The starting design was a 63-residue minibinder whose two helices both lay against its target, a DUF4488 domain-containing protein from Niabella. All structures and binding effects described here came from prediction, not measurement.

Target sequence: MKKYPFLVLLFAGLLYFKRATSQGKTTAQFWGVWELKERKMRGQPAFTPVRPGQYKLFTNDGSMQLFQVTDKGTFITSYGTYRLLSDSTFEESFTKSVYFSNPKPGITGFRFLTPEKMNSRFGEPGAYNEEIWVRIPYAGDAK

Starting design: SLEDELKEVKKILKTIKKKIKKAKKAVKKDGSPEAEAILAALKQAKLNVKDTIKEYKEAIKNS

Structure prediction before any mutation:
Amino acid sequence: MKKYPFLVLLFAGLLYFKRATSQGKTTAQFWGVWELKERKMRGQPAFTPVRPGQYKLFTNDGSMQLFQVTDKGTFITSYGTYRLLSDSTFEESFTKSVYFSNPKPGITGFRFLTPEKMNSRFGEPGAYNEEIWVRIPYAGDAK
Amino acid sequence: SLEDELKEVKKILKTIKKKIKKAKKAVKKDGSPEAEAILAALKQAKLNVKDTIKEYKEAIKNS
Repeated sequence: MKKYPFLVLLFAGLLYFKRATSQGKTTAQFWGVWELKERKMRGQPAFTPVRPGQYKLFTNDGSMQLFQVTDKGTFITSYGTYRLLSDSTFEESFTKSVYFSNPKPGITGFRFLTPEKMNSRFGEPGAYNEEIWVRIPYAGDAK
Repeated sequence: SLEDELKEVKKILKTIKKKIKKAKKAVKKDGSPEAEAILAALKQAKLNVKDTIKEYKEAIKNS
């Protein structure tokens, strides 16, 4: 009787670990906090700096937040979910936002220029607006 | 189009302005540090949207 409970836990643990590792690895390049640094609207010749203090958090459970850091504190301005649709696109769905009253899911193009720098794109193919997001370093990575 | 996208960002500005009105009323009623901080955050979000509107207008002008 007790032998089967032990075997079940081993198999469940192996299957869960394998699935979690695969799912985590698929989205792992996104996980963390990113700051919006630059934007280029279509038809403009170059990226220009944006106002500092706009951040995005991606988590391993598929949650996503936009937040601001101000002299009065840190505030979430939007939250929702994200999921990969392809190796170059993800979908964002806001549950709540100060910007959108009835948000609809959006599709965002992405490319990692480095592990710490992401180029995102929105709009029609051939006529994209673009953003540069830069990862905020984890303080524990100091050597 | 850039013009259609600008229309959408202007709707976003309108939404934020409505939330700022509510936050100002909350500050009047409560006056707490939390209410003041929420108002400040919404004012910052408004500035970010206004910056985006300027960028769309410049893009339209250059197109």

On the binder's first helix, Glu5 formed a salt bridge with target Arg42, while Ile12, Ile16 and Lys19 rested on the target loop of Val98, Tyr99 and Phe100. The second helix met the same loop through Leu42, Ala45 and Val49, covered target Lys72 and Phe75 with alanines, and paired Asp51 and Glu55 with target Arg51 and Arg39, respectively. Each mutant was built from and compared with the template, the best design up to that point.

## Mutant E55D

E55D can be thought of as a neutral mutation for predicted binding. Like the glutamate it replaced on the second helix, Asp55 formed a salt bridge with target Arg39 and lay against target Met41, suggesting that a shorter acid could do the same work. The template was retained.

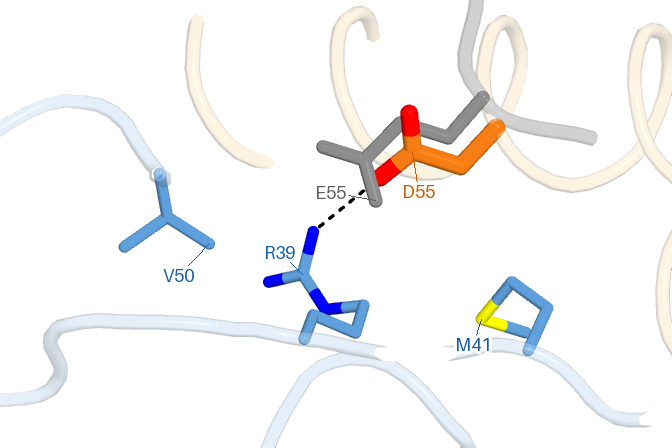
E55D beside target Arg39, Met41 and Val50, with the old side chain gray, the new one orange and target residues blue. In every panel, a dashed line is a polar contact in that particular model; a bond that most other predictions lack is treated as absent in the text.

## Mutant E5L

Set against the template, the E5L mutant was predicted to be a far weaker binder, and it was discarded. Leucine could supply neither the salt bridge to target Arg42 nor the hydrogen bond to target Asn129, and no reliable binding arrangement emerged. These polar contacts probably anchored the first helix.

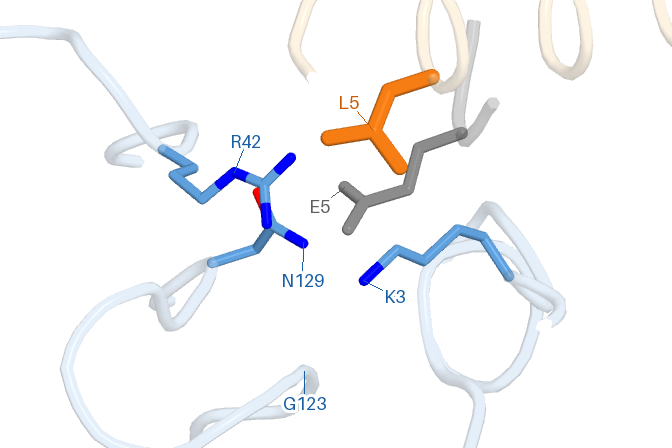
E5L with target Lys3, Arg42, Gly123 and Asn129.

## Mutant I16M/L42I/Q44M

Together, I16M, L42I and Q44M were computed to destabilize binding and were not kept. Met16 still met target Tyr99, and Met44 reached target Thr70 as well as Gln68. However, Ile42 lacked the leucine's contact with target Val98, and binder Lys19 also lost touch with that valine. Uncovering it may have caused the decline, although no mutation was isolated.

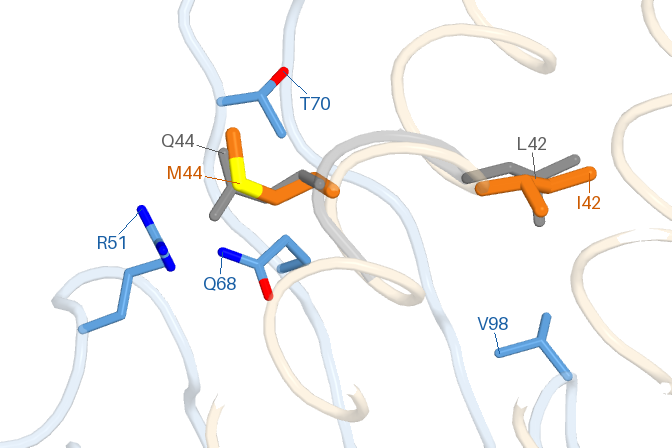
Q44M and L42I with target Arg51, Gln68, Thr70 and Val98.

## Mutant K19L/D51A

For K19L with D51A, the predicted verdict was a severely impaired binder, so the template stood. Lys19 had rested on target Val98 and Asp51 had paired with target Arg51, whereas the mutant could not be placed with confidence. Alanine's inability to form the salt bridge was a plausible cause, but the leucine may have contributed.

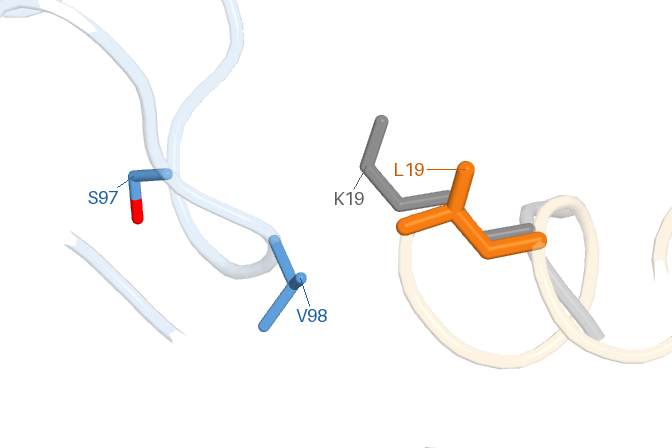
K19L beside target Ser97 and Val98.

## Mutant E5K/I38M

Combining E5K and I38M brought a large loss in predicted affinity, and both were dropped. The model found no dependable placement for the binder. Ile38, on the second helix, had only grazed target Phe75, while Lys5 put a positive charge where an acid had paired with target Arg42. Given the E5L result, losing that pair was the likelier explanation.

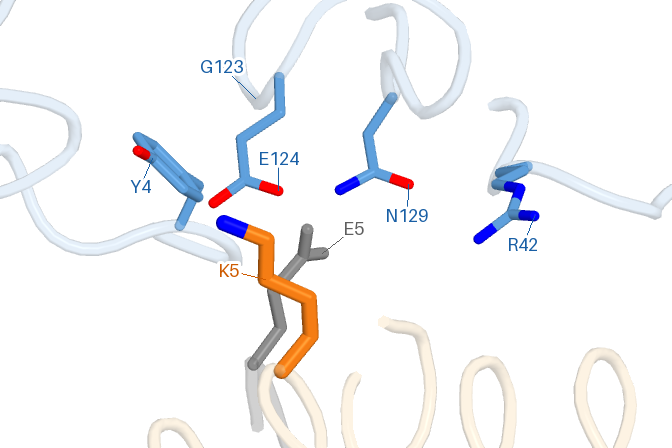
E5K with nearby target residues, including Arg42, Glu124 and Asn129.

## Mutant A41N/E58R

A41N and E58R amounted to a neutral change in modelled binding and were not adopted. Asn41 preserved the alanine's contact with target Phe75 and added hydrogen bonds to target Gln68. Further along the second helix, residue 58 brushed target Gln44 both before and after. The new bonds may only have repaid the cost of removing water from polar groups.

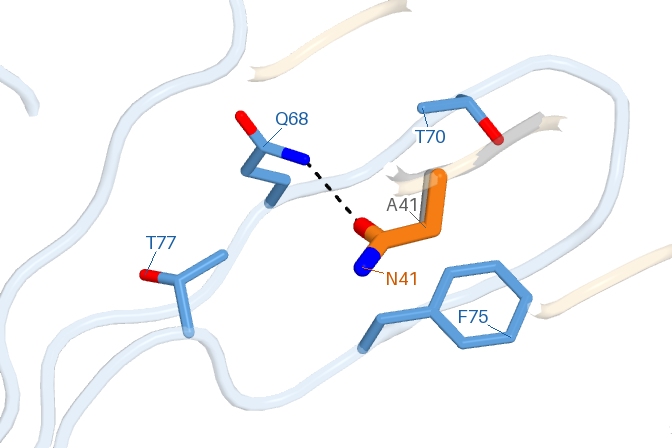
A41N among target Gln68, Thr70, Phe75 and Thr77.

## Mutant L42N

Compared with the template, L42N gave a weaker predicted binder and was set aside. Leucine had packed against target Val98, which the polar asparagine scarcely reached. New contacts, from binder Ala40 to target Phe75 and binder Asn48 to target Gln54, apparently could not replace this hydrophobic packing.

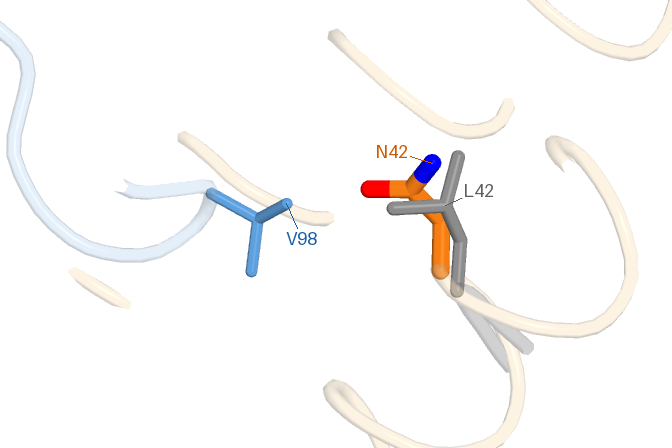
L42N beside target Val98.

## Mutant T52V

T52V was computed to stabilize binding, and this mutant became the template. Thr52, on the second helix, had hydrogen-bonded to target Arg39, while valine made only glancing contact with target Arg39 and Met41. The contacts did not explain the gain, though exchanging a hydroxyl for a methyl group may have suited the helix or its partly nonpolar surroundings.

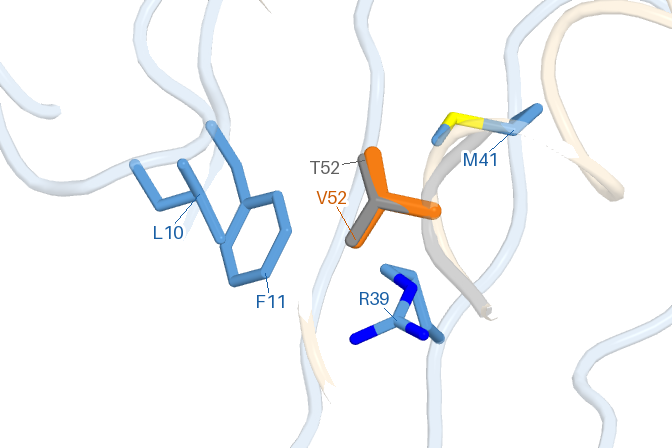
T52V with target Leu10, Phe11, Arg39 and Met41, the old binder laid onto the new pose.

## Mutant E8Q/K19H

The verdict on E8Q with K19H was a predicted improvement in binding, and both first-helix mutations entered the template. Residue 8 had no consistent target contact in either form, and His19 lay on target Val98 as lysine had. Binder Thr15 gained contact with target Tyr99, while binder Ala41 and Ala45 lost backbone hydrogen bonds to target Gln68. The helix may have settled better against the target loop, but neither mutation could be credited alone.

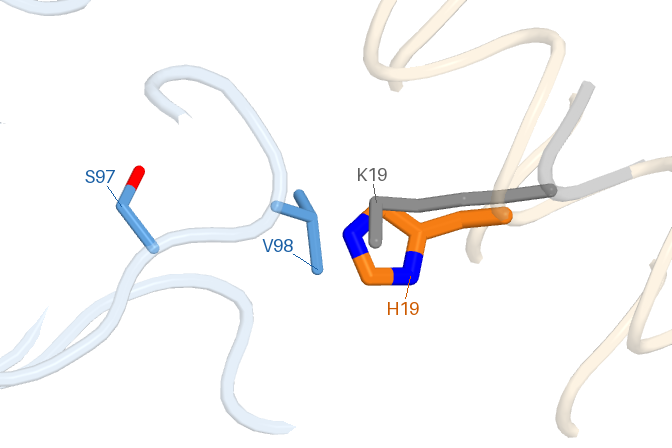
K19H beside target Ser97 and Val98.

## Mutant Q44L

Q44L produced essentially no change in predicted affinity and was not carried forward. In the template, binder Gln44 hydrogen-bonded to target Gln68 and the target Val69 backbone, and touched target Thr70. Leucine instead leaned on target Arg51 and Gln68, and binder Asn48 lost its hydrogen bond to target Gln54. Nonpolar packing seemed to offset the missing bonds.

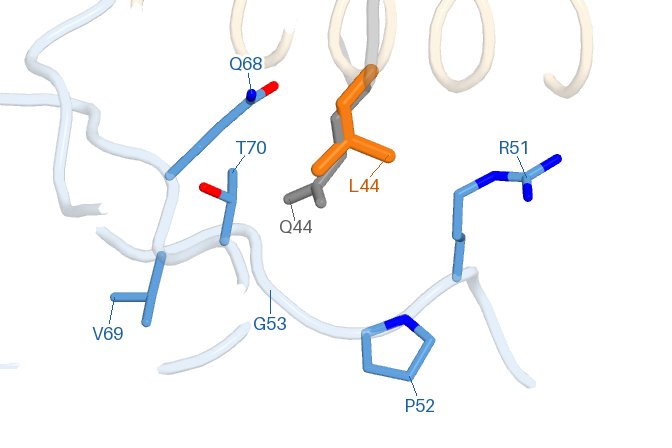
Q44L with nearby target residues, including Arg51, Gln68, Val69 and Thr70.

## Mutant L42W

L42W can be read as a downgrade to predicted binding, and leucine was kept. Tryptophan still touched target Val98, but binder Thr15, His19 and Ile38 lost their contacts with target Tyr99, Val98 and Phe75, respectively. The bulky ring probably held the surfaces apart, implying that size mattered here as well as hydrophobicity.

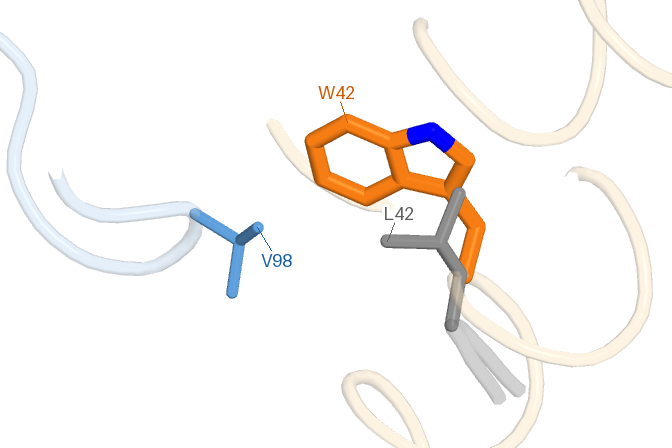
L42W beside target Val98.

## Mutant L42W/N48S

Against the template, the mutant carrying L42W and N48S was modelled as a much weaker binder and was rejected. Trp42 again met target Val98, while binder Thr15 and His19 lost their packing and binder Ala37 parted from target Lys72. Asn48, midway along the second helix, had hydrogen-bonded to target Gln54 and Gln68, but serine barely reached the former. Since the decline exceeded that of L42W alone, the shorter side chain probably added its own penalty.

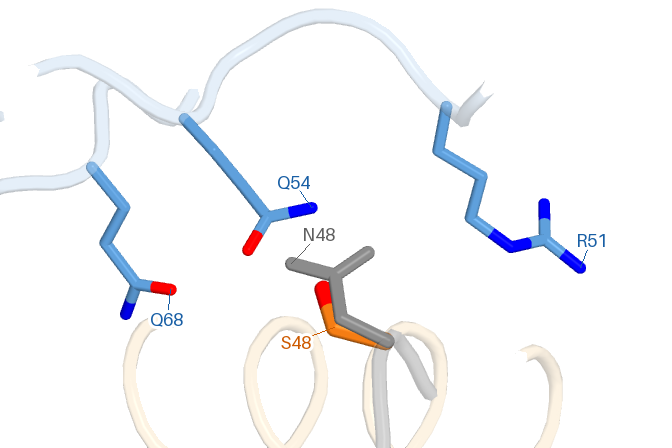
N48S with target Arg51, Gln54 and Gln68.

## Mutant A37E/L47Q/E58F

The second-helix mutations A37E, L47Q and E58F were jointly predicted to destabilize binding, leaving the template unchanged. Glu37 kept the alanine's contact with target Phe75 but lost that with target Lys72, despite their opposite charges. Gln47 stayed on target Arg51, Phe58 made fuller contact with target Gln44, and binder Asn48 lost its hydrogen bond to target Gln54. No single cause could be assigned.

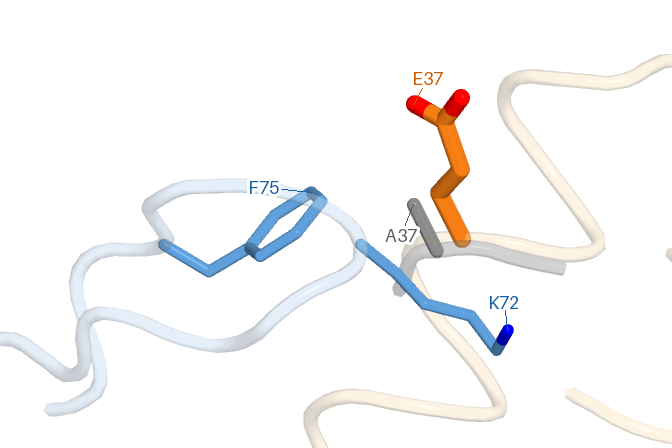
A37E beside target Lys72 and Phe75.

## Mutant A37S/Q44G/E58S

For A37S, Q44G and E58S, the computed verdict was an impaired binder, and none was retained. Ser37 added a hydrogen bond to the backbone of target Lys72, and residue 58 remained peripheral. Gly44 gave up the glutamine's hydrogen bonds and only skimmed target Gln68. Because leucine had been tolerated there, lost packing or glycine's tendency to loosen helices seemed a likelier cause than the missing bonds alone.

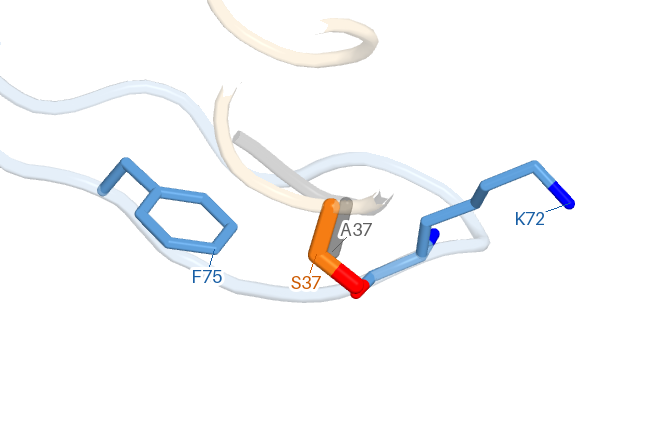
A37S beside target Lys72 and Phe75.

## Mutant E5F/N48D

E5F with N48D showed a large loss in computed affinity and was discarded. No trustworthy pose was obtained. Phenylalanine could not maintain the salt bridge to target Arg42, and aspartate lacked the hydrogen-bond donor of the asparagine that had engaged target Gln54 and Gln68. Removing Glu5 may have sufficed, so the effect of Asp48 remained unknown.

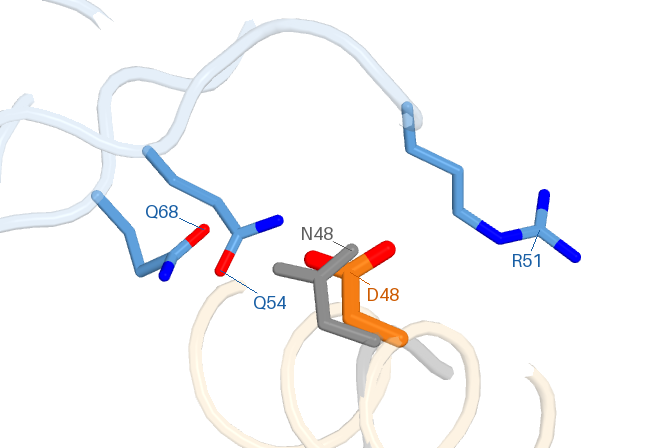
N48D with target Arg51, Gln54 and Gln68, the mutant laid onto the earlier design's pose.

## Mutant A37I/I38E/A45V

A37I, I38E and A45V together represented an upgrade to predicted binding and joined the template. Where alanine had touched target Lys72 and Phe75, Ile37 lay along target Lys72, Gly73 and Thr74. Glu38 kept contact with target Phe75, and Val45 reached target Gln68 as well as Tyr99.

Elsewhere, binder His19 gained a hydrogen bond to the target Val98 backbone, and binder Ala40 and Ala41 met target Thr70 and Gln68, respectively. Binder Thr15 left target Tyr99, and binder Asn48 lost its hydrogen bond to target Gln54. Larger nonpolar side chains plausibly filled space that the alanines had left open, although the three contributions were not separated.

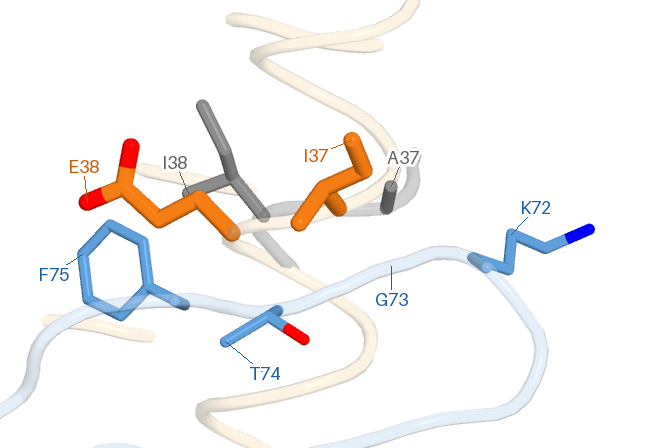
A37I and I38E with target Lys72, Gly73, Thr74 and Phe75.

## Mutant I20V/P33K

Set beside the template, the I20V/P33K mutant was predicted to be an equivalent binder and did not replace it. Neither position 20 on the first helix nor position 33 on the second made lasting target contact before or after, consistent with the lack of effect.

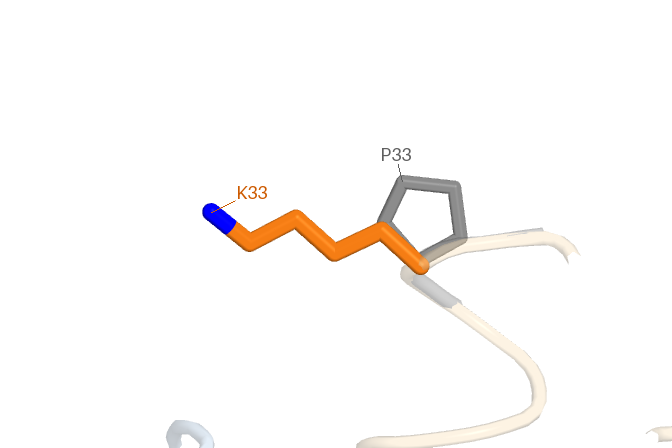
P33K, with no target residue close enough to be drawn.

## Mutant E5M/V9L

E5M and V9L were computed to be strongly destabilizing for binding as a pair, and were dropped. The binder shifted, with Met5 lying against target Val33, Tyr55 and Ile136. Both the salt bridge to target Arg42 and binder Leu2's contact with it disappeared, while residue 9 still had no steady target partner. Loss of the acidic anchor was again the probable cause.

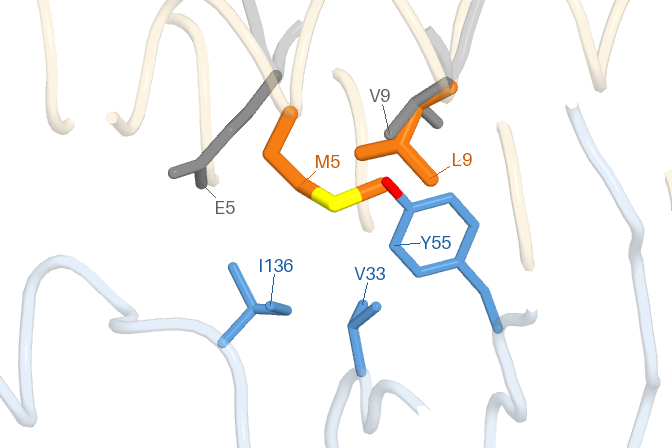
E5M and V9L with target Val33, Tyr55 and Ile136, the old binder laid onto the new pose.

## Mutant S1G/K22D

For S1G with K22D, the predicted verdict was an equivalent binder, and the template stood. At the amino terminus, serine had grazed target Arg42, and glycine grazed target Glu124 too. Residue 22, on the first helix, had no regular target contact in either form. Both sites appeared peripheral.

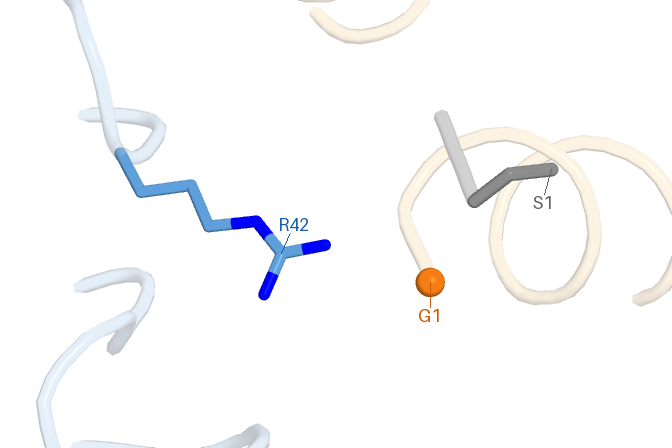
S1G beside target Arg42.

## The resulting design

The best design overall was the template established by A37I, I38E and A45V, which also carried T52V, E8Q and K19H. It was predicted to bind far better than the starting design, with a confidently modelled interface.

Final design: SLEDELKQVKKILKTIKKHIKKAKKAVKKDGSPEAEIELAALKQVKLNVKDVIKEYKEAIKNS

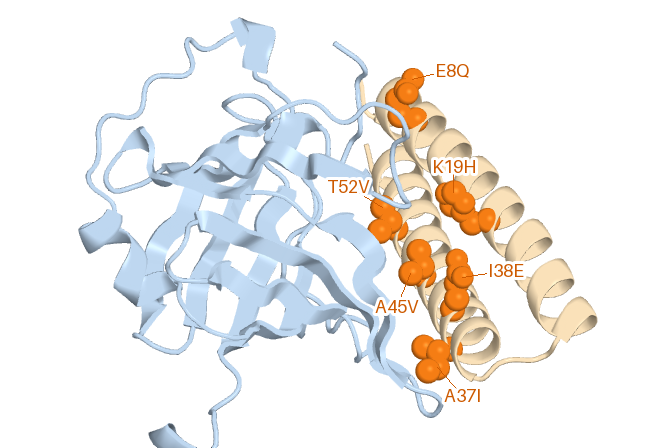
The final complex, with the target pale blue, the binder pale orange and side chains that differ from the start as orange spheres.

The predictions favored a binder that covered the target's Val98, Tyr99 and Phe100 with aliphatic side chains at positions 12, 16, 42, 45 and 49, with His19 at the edge. Around this patch they favored glutamate at position 5 facing target Arg42, and asparagine at 48 facing target Gln54 and Gln68. Acids at 51 and 55 paired with target Arg51 and Arg39, with either acid serving at 55. Valine was preferred to threonine at 52, and position 44 accepted glutamine or leucine. Ile37, Glu38 and Val45 were supported only as a group, as were Gln8 and His19.

Above all, the predictions argued against replacing binder Glu5, since every mutant lacking it fared far worse. They also disfavored a polar or bulky substitute for Leu42 and, less certainly because other mutations accompanied them, serine at 48, glycine at 44 and alanine at 51.